# Sequence variants of a minibinder against an XRE-family regulator

The target is an XRE-family transcriptional regulator from Alphaproteobacteria.

Target sequence: MSSDNVNFNRIMAGLEEVGDIVEGRSVPARVHAPAEVDVRAIRQRLGLSQNAFAARFGFSASAVKDWEQHRRRPEAAARILLTVIDREPAAVERALAYG

Starting binder: MSIKEKIIEALKKIASKLPFEQRVLIETVIALLEDNKIELARELRENIAKAFPELKKYGIDKIIEEIEKMR

Here is the predicted structure of the unmutated complex.
């Protein structure tokens, strides 16, 4: 991964670790975001494996697996990005390349 | 400079001030505008504003009005 994509994965992984530690007991500090996103449905519509989906859109593979197994929720930024990935995946890929 | 180009320049300025995950979201709005996906760009911007109200200080909510004029 490029250094920009590595930074995105580290940020997303760090947020997931905080969420995992809290175990969903705390009230989210962030305000409104899309409530639920069906990550498996989005990935399967694109015809991608969990590993390929993660690599293409800058997520960690472990995060994608945890989201699909409902072990934790994607953070607000990831939920929003996933809704766009569902409709315009090429735009998201291009945005990630901007750096 | 067109209204679309002015909106894109404003979004680039906002994105440059944001941490990576929020920056990628704003850059996705830019990509959608460049592809003439105006409705989706507006929806994304609205979702960003709802999720991250602290971005209001950068004028992100006023950009809604400019994007809607591009219809």
């Amino acid at each position: 991964m490029s250094s920009d994509n590595v930074n995105f994965n580290r940020i997303m992984a760090g947020l997931e670790e905080v969420g995992d530690i809290v175990e969903g007991r705390s009230v989210p500090a962030r305000v409104h975001a899309p409530a639920e996103v069906d990550v498996r449905a989005i990935r399967q519509r694109l015809g991608l494996s969990q590993n390929a989906f993660a690599a293409r859109f800058g997520f960690s593979a472990s995060a994608v697996k945890d989201w699909e197994q409902h072990r934790r929720r994607p953070e607000a930024a990831a939920r929003i990005l996933l809704t766009v990935i569902d409709r315009e995946p090429a735009a998201v890929e291009r945005a990630l390349a901007y750096g | 400079m067109s209204i679309k180009e002015k909106i894109i320049e404003a979004l680039k300025k906002i994105a440059s001030k944001l941490p990576f995950e929020q920056r990628v979201l704003i850059e996705t709005v830019i990509a959608l505008l460049e592809d003439n996906k105006i409705e989706l760009a507006r929806e994304l911007r609205e979702n960003i504003a709802k999720a991250f109200p602290e971005l209001k200080k950068y004028g992100i909510d006023k950009i809604i009005e400019e994007i809607e004029k591009m219809r």

All structures and binding outcomes here are computed predictions, untested by experiment.

## 1. Arg45Leu

The first change is Arg45Leu, and predicted binding improves over the starting binder. Neither residue at this helix 3 position makes a stable target contact, and although the pose shifts, the contacts do not explain the gain. This variant becomes the current lead.

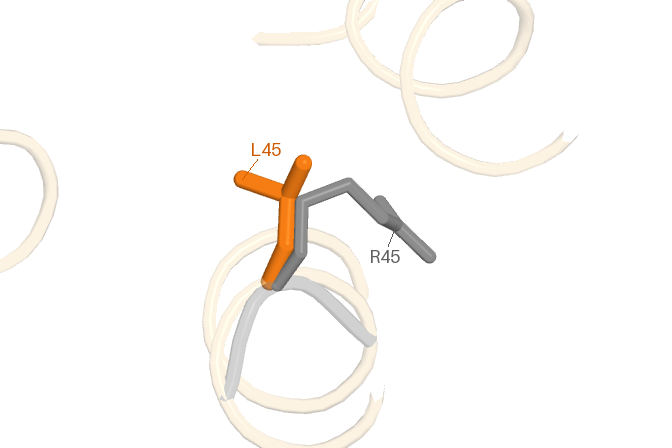
Arg45Leu, with the old side chain gray and the new one orange; target residues, blue in close-ups, are too distant to appear here. Throughout, dashed lines are the polar contacts of just the one model drawn; some don't hold up in repeat predictions, and the text doesn't count them.

## 2. Asn47Leu

Against the current lead, the Asn47Leu variant is predicted to bind more weakly. In helix 3, asparagine only grazes target Ile80, whereas leucine rests against target Val31 and His32. The binder shifts, bringing its Thr28 onto target Ala91. These added contacts do not account for the loss, and Asn47 stays.

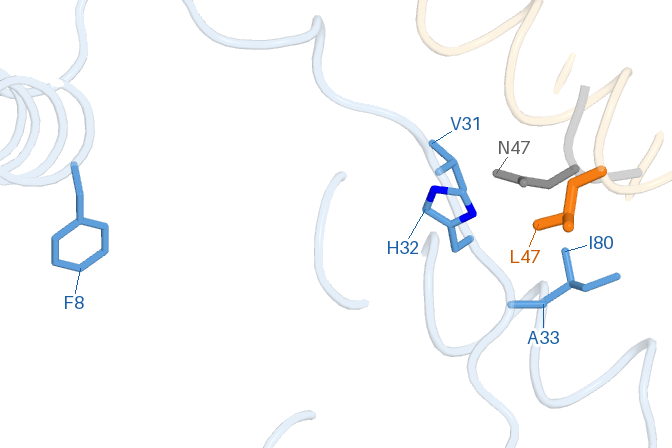
Asn47Leu with target Phe8, Val31, His32, Ala33 and Ile80.

## 3. Val24Ala + Asn47Glu

The Val24Ala + Asn47Glu variant shows much poorer predicted binding. In helix 2, Val24 sits against target Leu81 and Leu96, while alanine only brushes Ala95 and Leu96. Glu47 trades a faint contact with target Ile80 for Val31 and His32, hydrogen bonding to His32 and the Ala33 backbone. Binder Leu44 also meets target Val31 as the pose shifts. Lost hydrophobic packing may outweigh the new bonds, but neither change is isolated, and both are dropped.

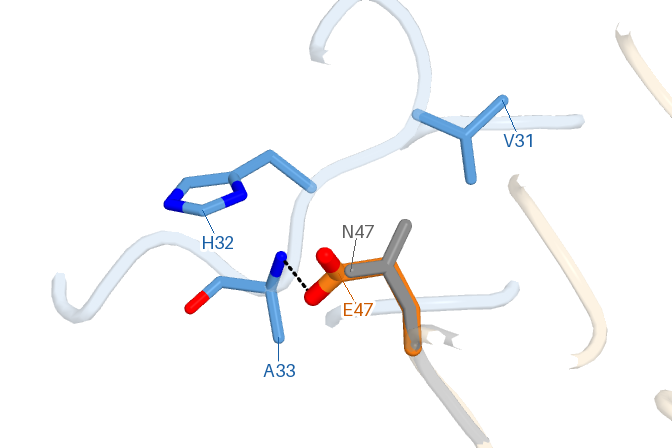
Asn47Glu with target Val31, His32 and Ala33.

## 4. Glu43Pro

Glu43Pro is predicted to give a far worse binder. Glu43 lightly contacts target Arg87, and the proline variant cannot be placed reliably on the target. Proline lacks the amide hydrogen needed for helical hydrogen bonding and may distort helix 3. The current lead stands.

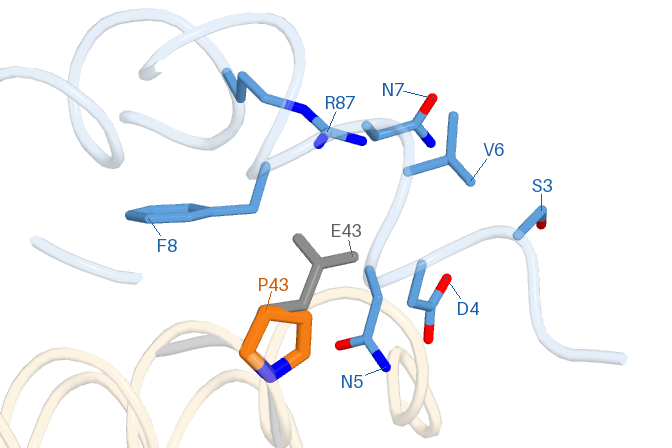
Glu43Pro, overlaid on the earlier pose, with target Ser3 through Phe8 and Arg87.

## 5. Arg42Lys

The binder carrying Arg42Lys roughly matches the current lead in predicted binding. Neither side chain at this helix 3 position engages the target consistently, and both are positively charged, which plausibly makes the exchange harmless. Arg42 is retained.

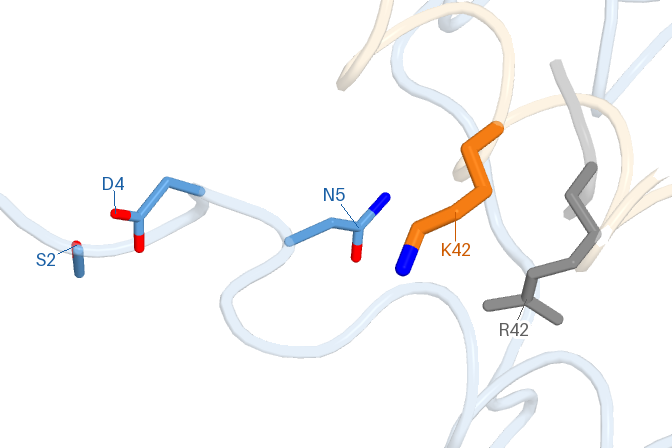
Arg42Lys with target Ser2, Asp4 and Asn5.

## 6. Leu25Glu

Should Leu25Glu be adopted, the target is expected to be held far more weakly. Leu25, in helix 2, covers target Ala77, Ile80 and Leu81, whereas the glutamate variant has no dependable binding pose. Burying a charge against this nonpolar helical patch is probably too costly. Leucine stays.

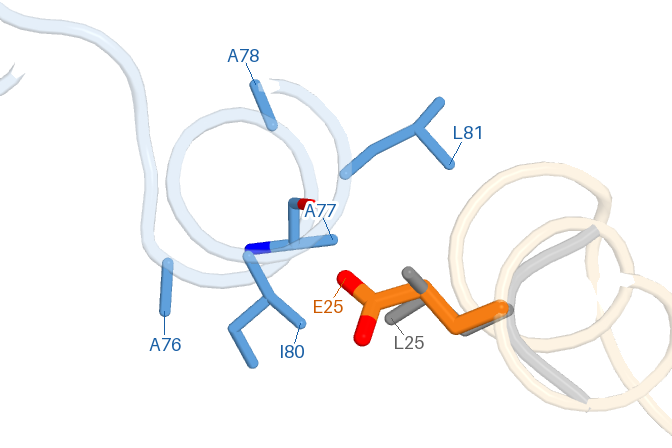
Leu25Glu, overlaid on the earlier pose, with target Ala76, Ala77, Ala78, Ile80 and Leu81.

## 7. Leu40Gln

This step concerns Leu40Gln, and predicted binding holds about level. In helix 3, leucine lies along target Arg87 and Glu88, while glutamine only skims Glu88. The pose shifts and binder Thr28 reaches target Ala91. That contact may compensate, or these charged neighbours may simply tolerate a polar residue. The current lead keeps Leu40.

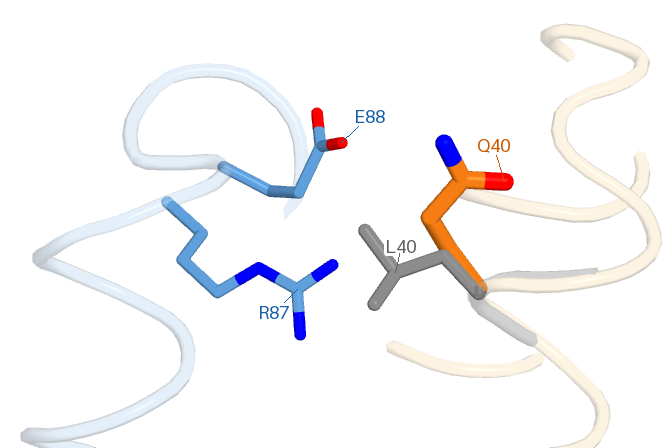
Leu40Gln with target Arg87 and Glu88.

## 8. Glu43Lys

Compared with the current lead, the Glu43Lys variant is predicted to bind far more weakly. Glutamate's light contact with target Arg87 gives way to lysine lying against target Phe8. A positive charge near Arg87 is plausibly unfavorable, and losing the acid could also contribute to the proline result. The change is discarded.

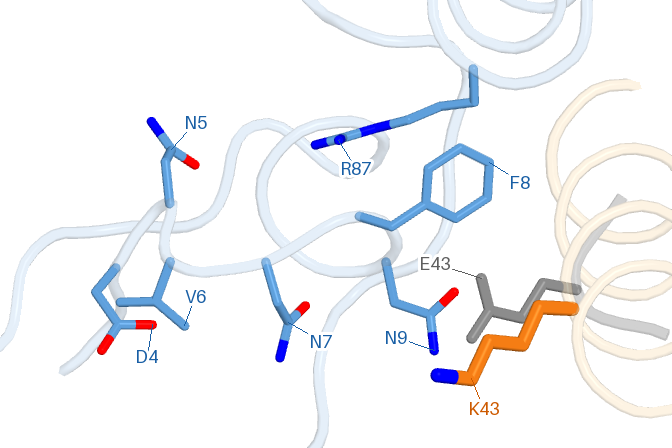
Glu43Lys with target Asp4 through Asn9 and Arg87.

## 9. Lys37Leu

The Lys37Leu variant shows poorer predicted binding. Lys37, in the loop between binder helices 2 and 3, rests on target Glu88 and forms a salt bridge with it. Leucine preserves the packing but cannot pair with the charge, which likely explains the decline. Lys37 remains.

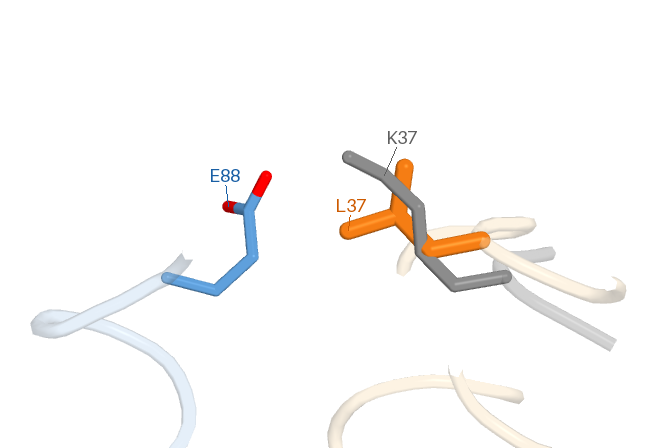
Lys37Leu with target Glu88.

## 10. Glu27Ile + Arg71Gln

Glu27Ile + Arg71Gln is predicted to make a better binder. In helix 2, isoleucine keeps glutamate's contacts with target Ala95 and Tyr98 and extends to Gly99. Neither residue at the binder's terminal position 71 has a lasting target contact. A nonpolar side chain may suit the target's C-terminal surface better, although this step cannot apportion the gain between the changes. Both enter the current lead.

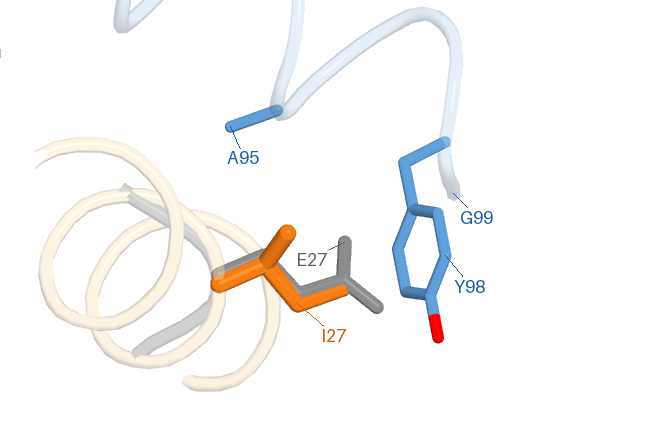
Glu27Ile with target Ala95, Tyr98 and Gly99.

## 11. Phe52Met

The binder carrying Phe52Met falls far below the current lead in predicted binding. The loop phenylalanine covers target Ala76 and Ala77, but methionine reaches only Ala77. As the pose shifts, binder Phe20 meets target Gly58 and Leu96. However, binder Ile27 and Leu32 leave target Gly99 and Ala91, respectively, and binder Ala31 loses its backbone hydrogen bond to target Arg94. The rigid ring may therefore help seat the whole binder, and it is kept.

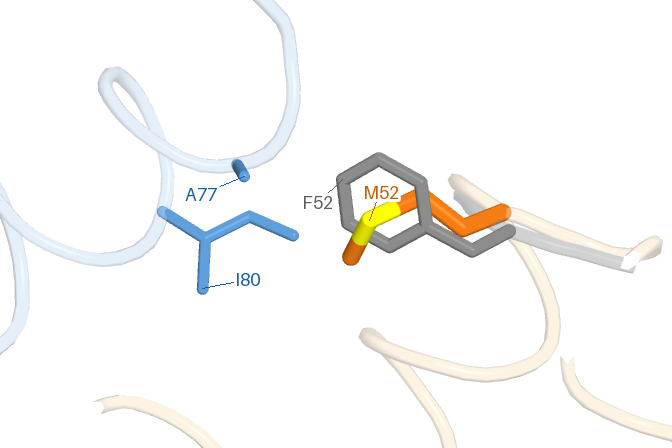
Phe52Met with target Ala77 and Ile80.

## 12. Arg23Leu

With Arg23Leu in place, the target is expected to be held much more weakly. Arg23, in helix 2, hydrogen bonds to the backbone of target Gly99. Leucine finds no stable partner, and binder Ile27 also loses touch with Gly99. The end of the target chain appears to favor a long polar or charged neighbour. The current lead is unchanged.

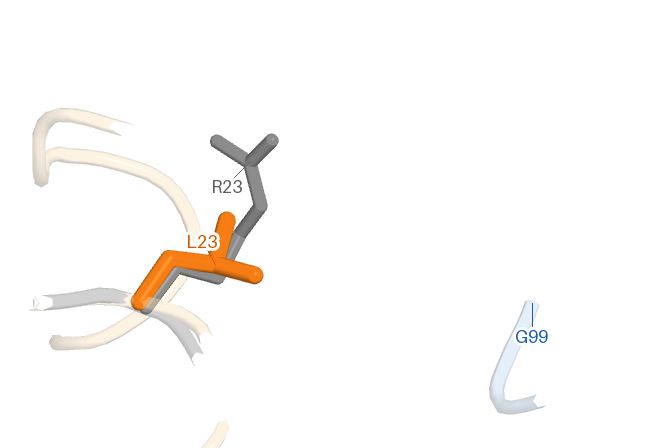
Arg23Leu with target Gly99.

## 13. Arg23Lys

Here the change is Arg23Lys, and predicted binding stays about the same. Lysine makes only glancing contact with target Gly99, without arginine's hydrogen bond. Together with the leucine result, this suggests that positive charge near the target's C-terminus matters more than that particular bond. Arg23 is carried forward.

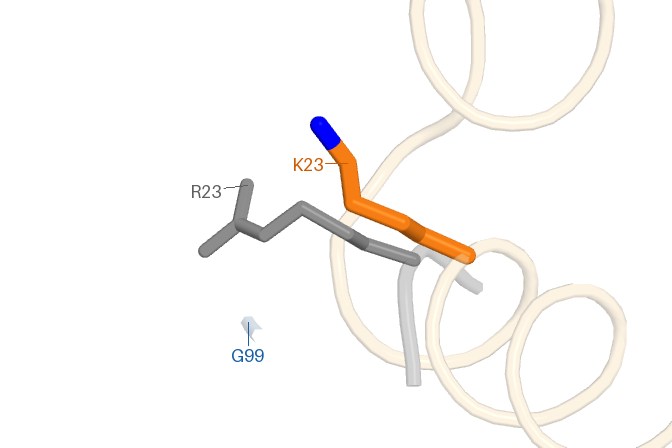
Arg23Lys with target Gly99.

## 14. Leu25Tyr

Set against the current lead, the Leu25Tyr variant binds far more weakly in the prediction. Tyrosine retains leucine's contacts with target Ala77 and Leu81 but exchanges Ile80 for Ala78, and the binder adopts a different pose. Given the glutamate result, this patch seems to select for both moderate size and nonpolar character. Leu25 is retained.

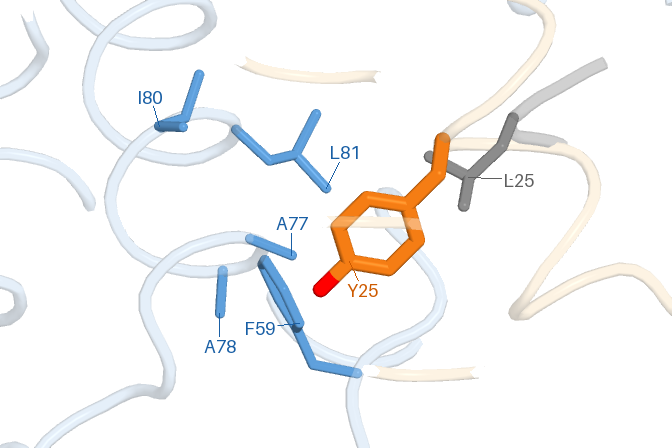
Leu25Tyr with target Phe59, Ala77, Ala78, Ile80 and Leu81.

## 15. Leu44Ile

The Leu44Ile variant shows better predicted binding. Both isomers contact target Val84 from helix 3. With isoleucine the pose shifts, so that binder Thr28 and Leu32 also close around Val84 and binder Ile48 meets target Ile80. Branching nearer the backbone may let the helices nest more snugly. The change joins the current lead.

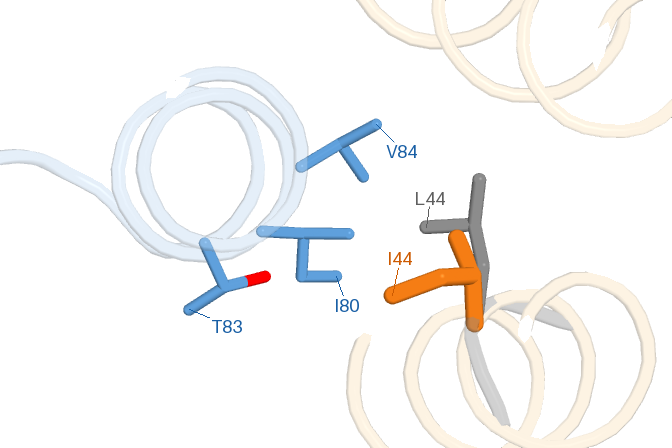
Leu44Ile with target Ile80, Thr83 and Val84.

## 16. Thr28Met + Ala31Val

Thr28Met + Ala31Val is predicted to yield a much worse binder. In helix 2, methionine adds target Leu81 and Val92 to threonine's Val84 contact. Ala31 touches target Ala91 and makes a backbone hydrogen bond to Arg94; valine lacks that bond but contacts Ala91, Arg94, Ala95 and Tyr98. In the shifted pose, binder Ile27 gains target Tyr98 and binder Leu32 loses target Ala91. Either larger side chain could be crowding the interface, and neither is kept.

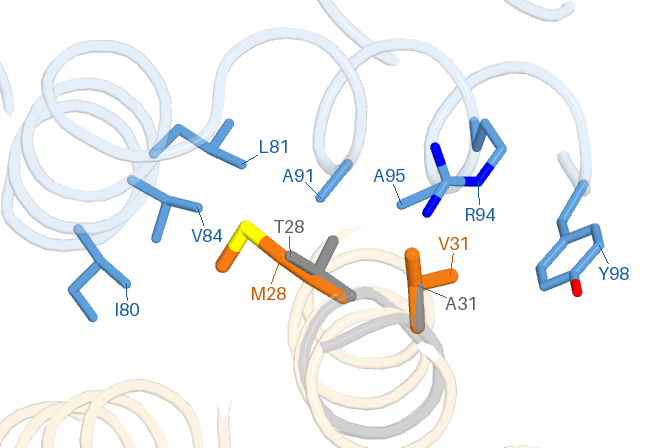
Thr28Met + Ala31Val with target Ile80, Leu81, Val84, Ala91, Arg94, Ala95 and Tyr98.

## What the predictions favor

The best design carries Glu27Ile + Leu44Ile + Arg45Leu + Arg71Gln. It has a confidently modelled interface and is predicted to bind far better than the starting binder.

Final sequence: MSIKEKIIEALKKIASKLPFEQRVLIITVIALLEDNKIELAREILENIAKAFPELKKYGIDKIIEEIEKMQ

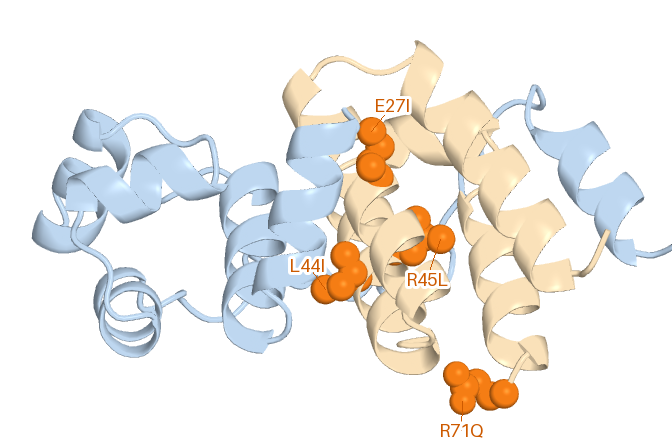
The final complex, with the target pale blue, the binder pale orange and side chains that differ from the start as orange spheres.

The predictions favor a closely fitted nonpolar face against the target's C-terminal helices. They prefer binder Leu25 on target Ala77, Ile80 and Leu81, binder Ile44 on target Val84, and the ring of binder Phe52 beside target Ala77. On the binder's helix 2, nonpolar Val24 and Ile27 and compact Thr28 and Ala31 complete this face, although the evidence for these comes only from paired changes.

Around that core, complementary charges are favored: binder Lys37 with target Glu88, binder Glu43 with target Arg87, and arginine or lysine at binder position 23 near target Gly99. Binder Asp35 also pairs with target Arg94, but is not varied. Binder positions 40 and 42 tolerate the changes tried, and position 45 prefers leucine to arginine without a stable target contact.

The predictions argue against an acid or a bulky ring at binder position 25, proline or lysine at 43, leucine at 23, 37 or 47, methionine at 52, and enlarging 28 and 31 together. Several variants gain contacts yet lose predicted affinity, so shape and charge matching appear to be better guides than added contact alone.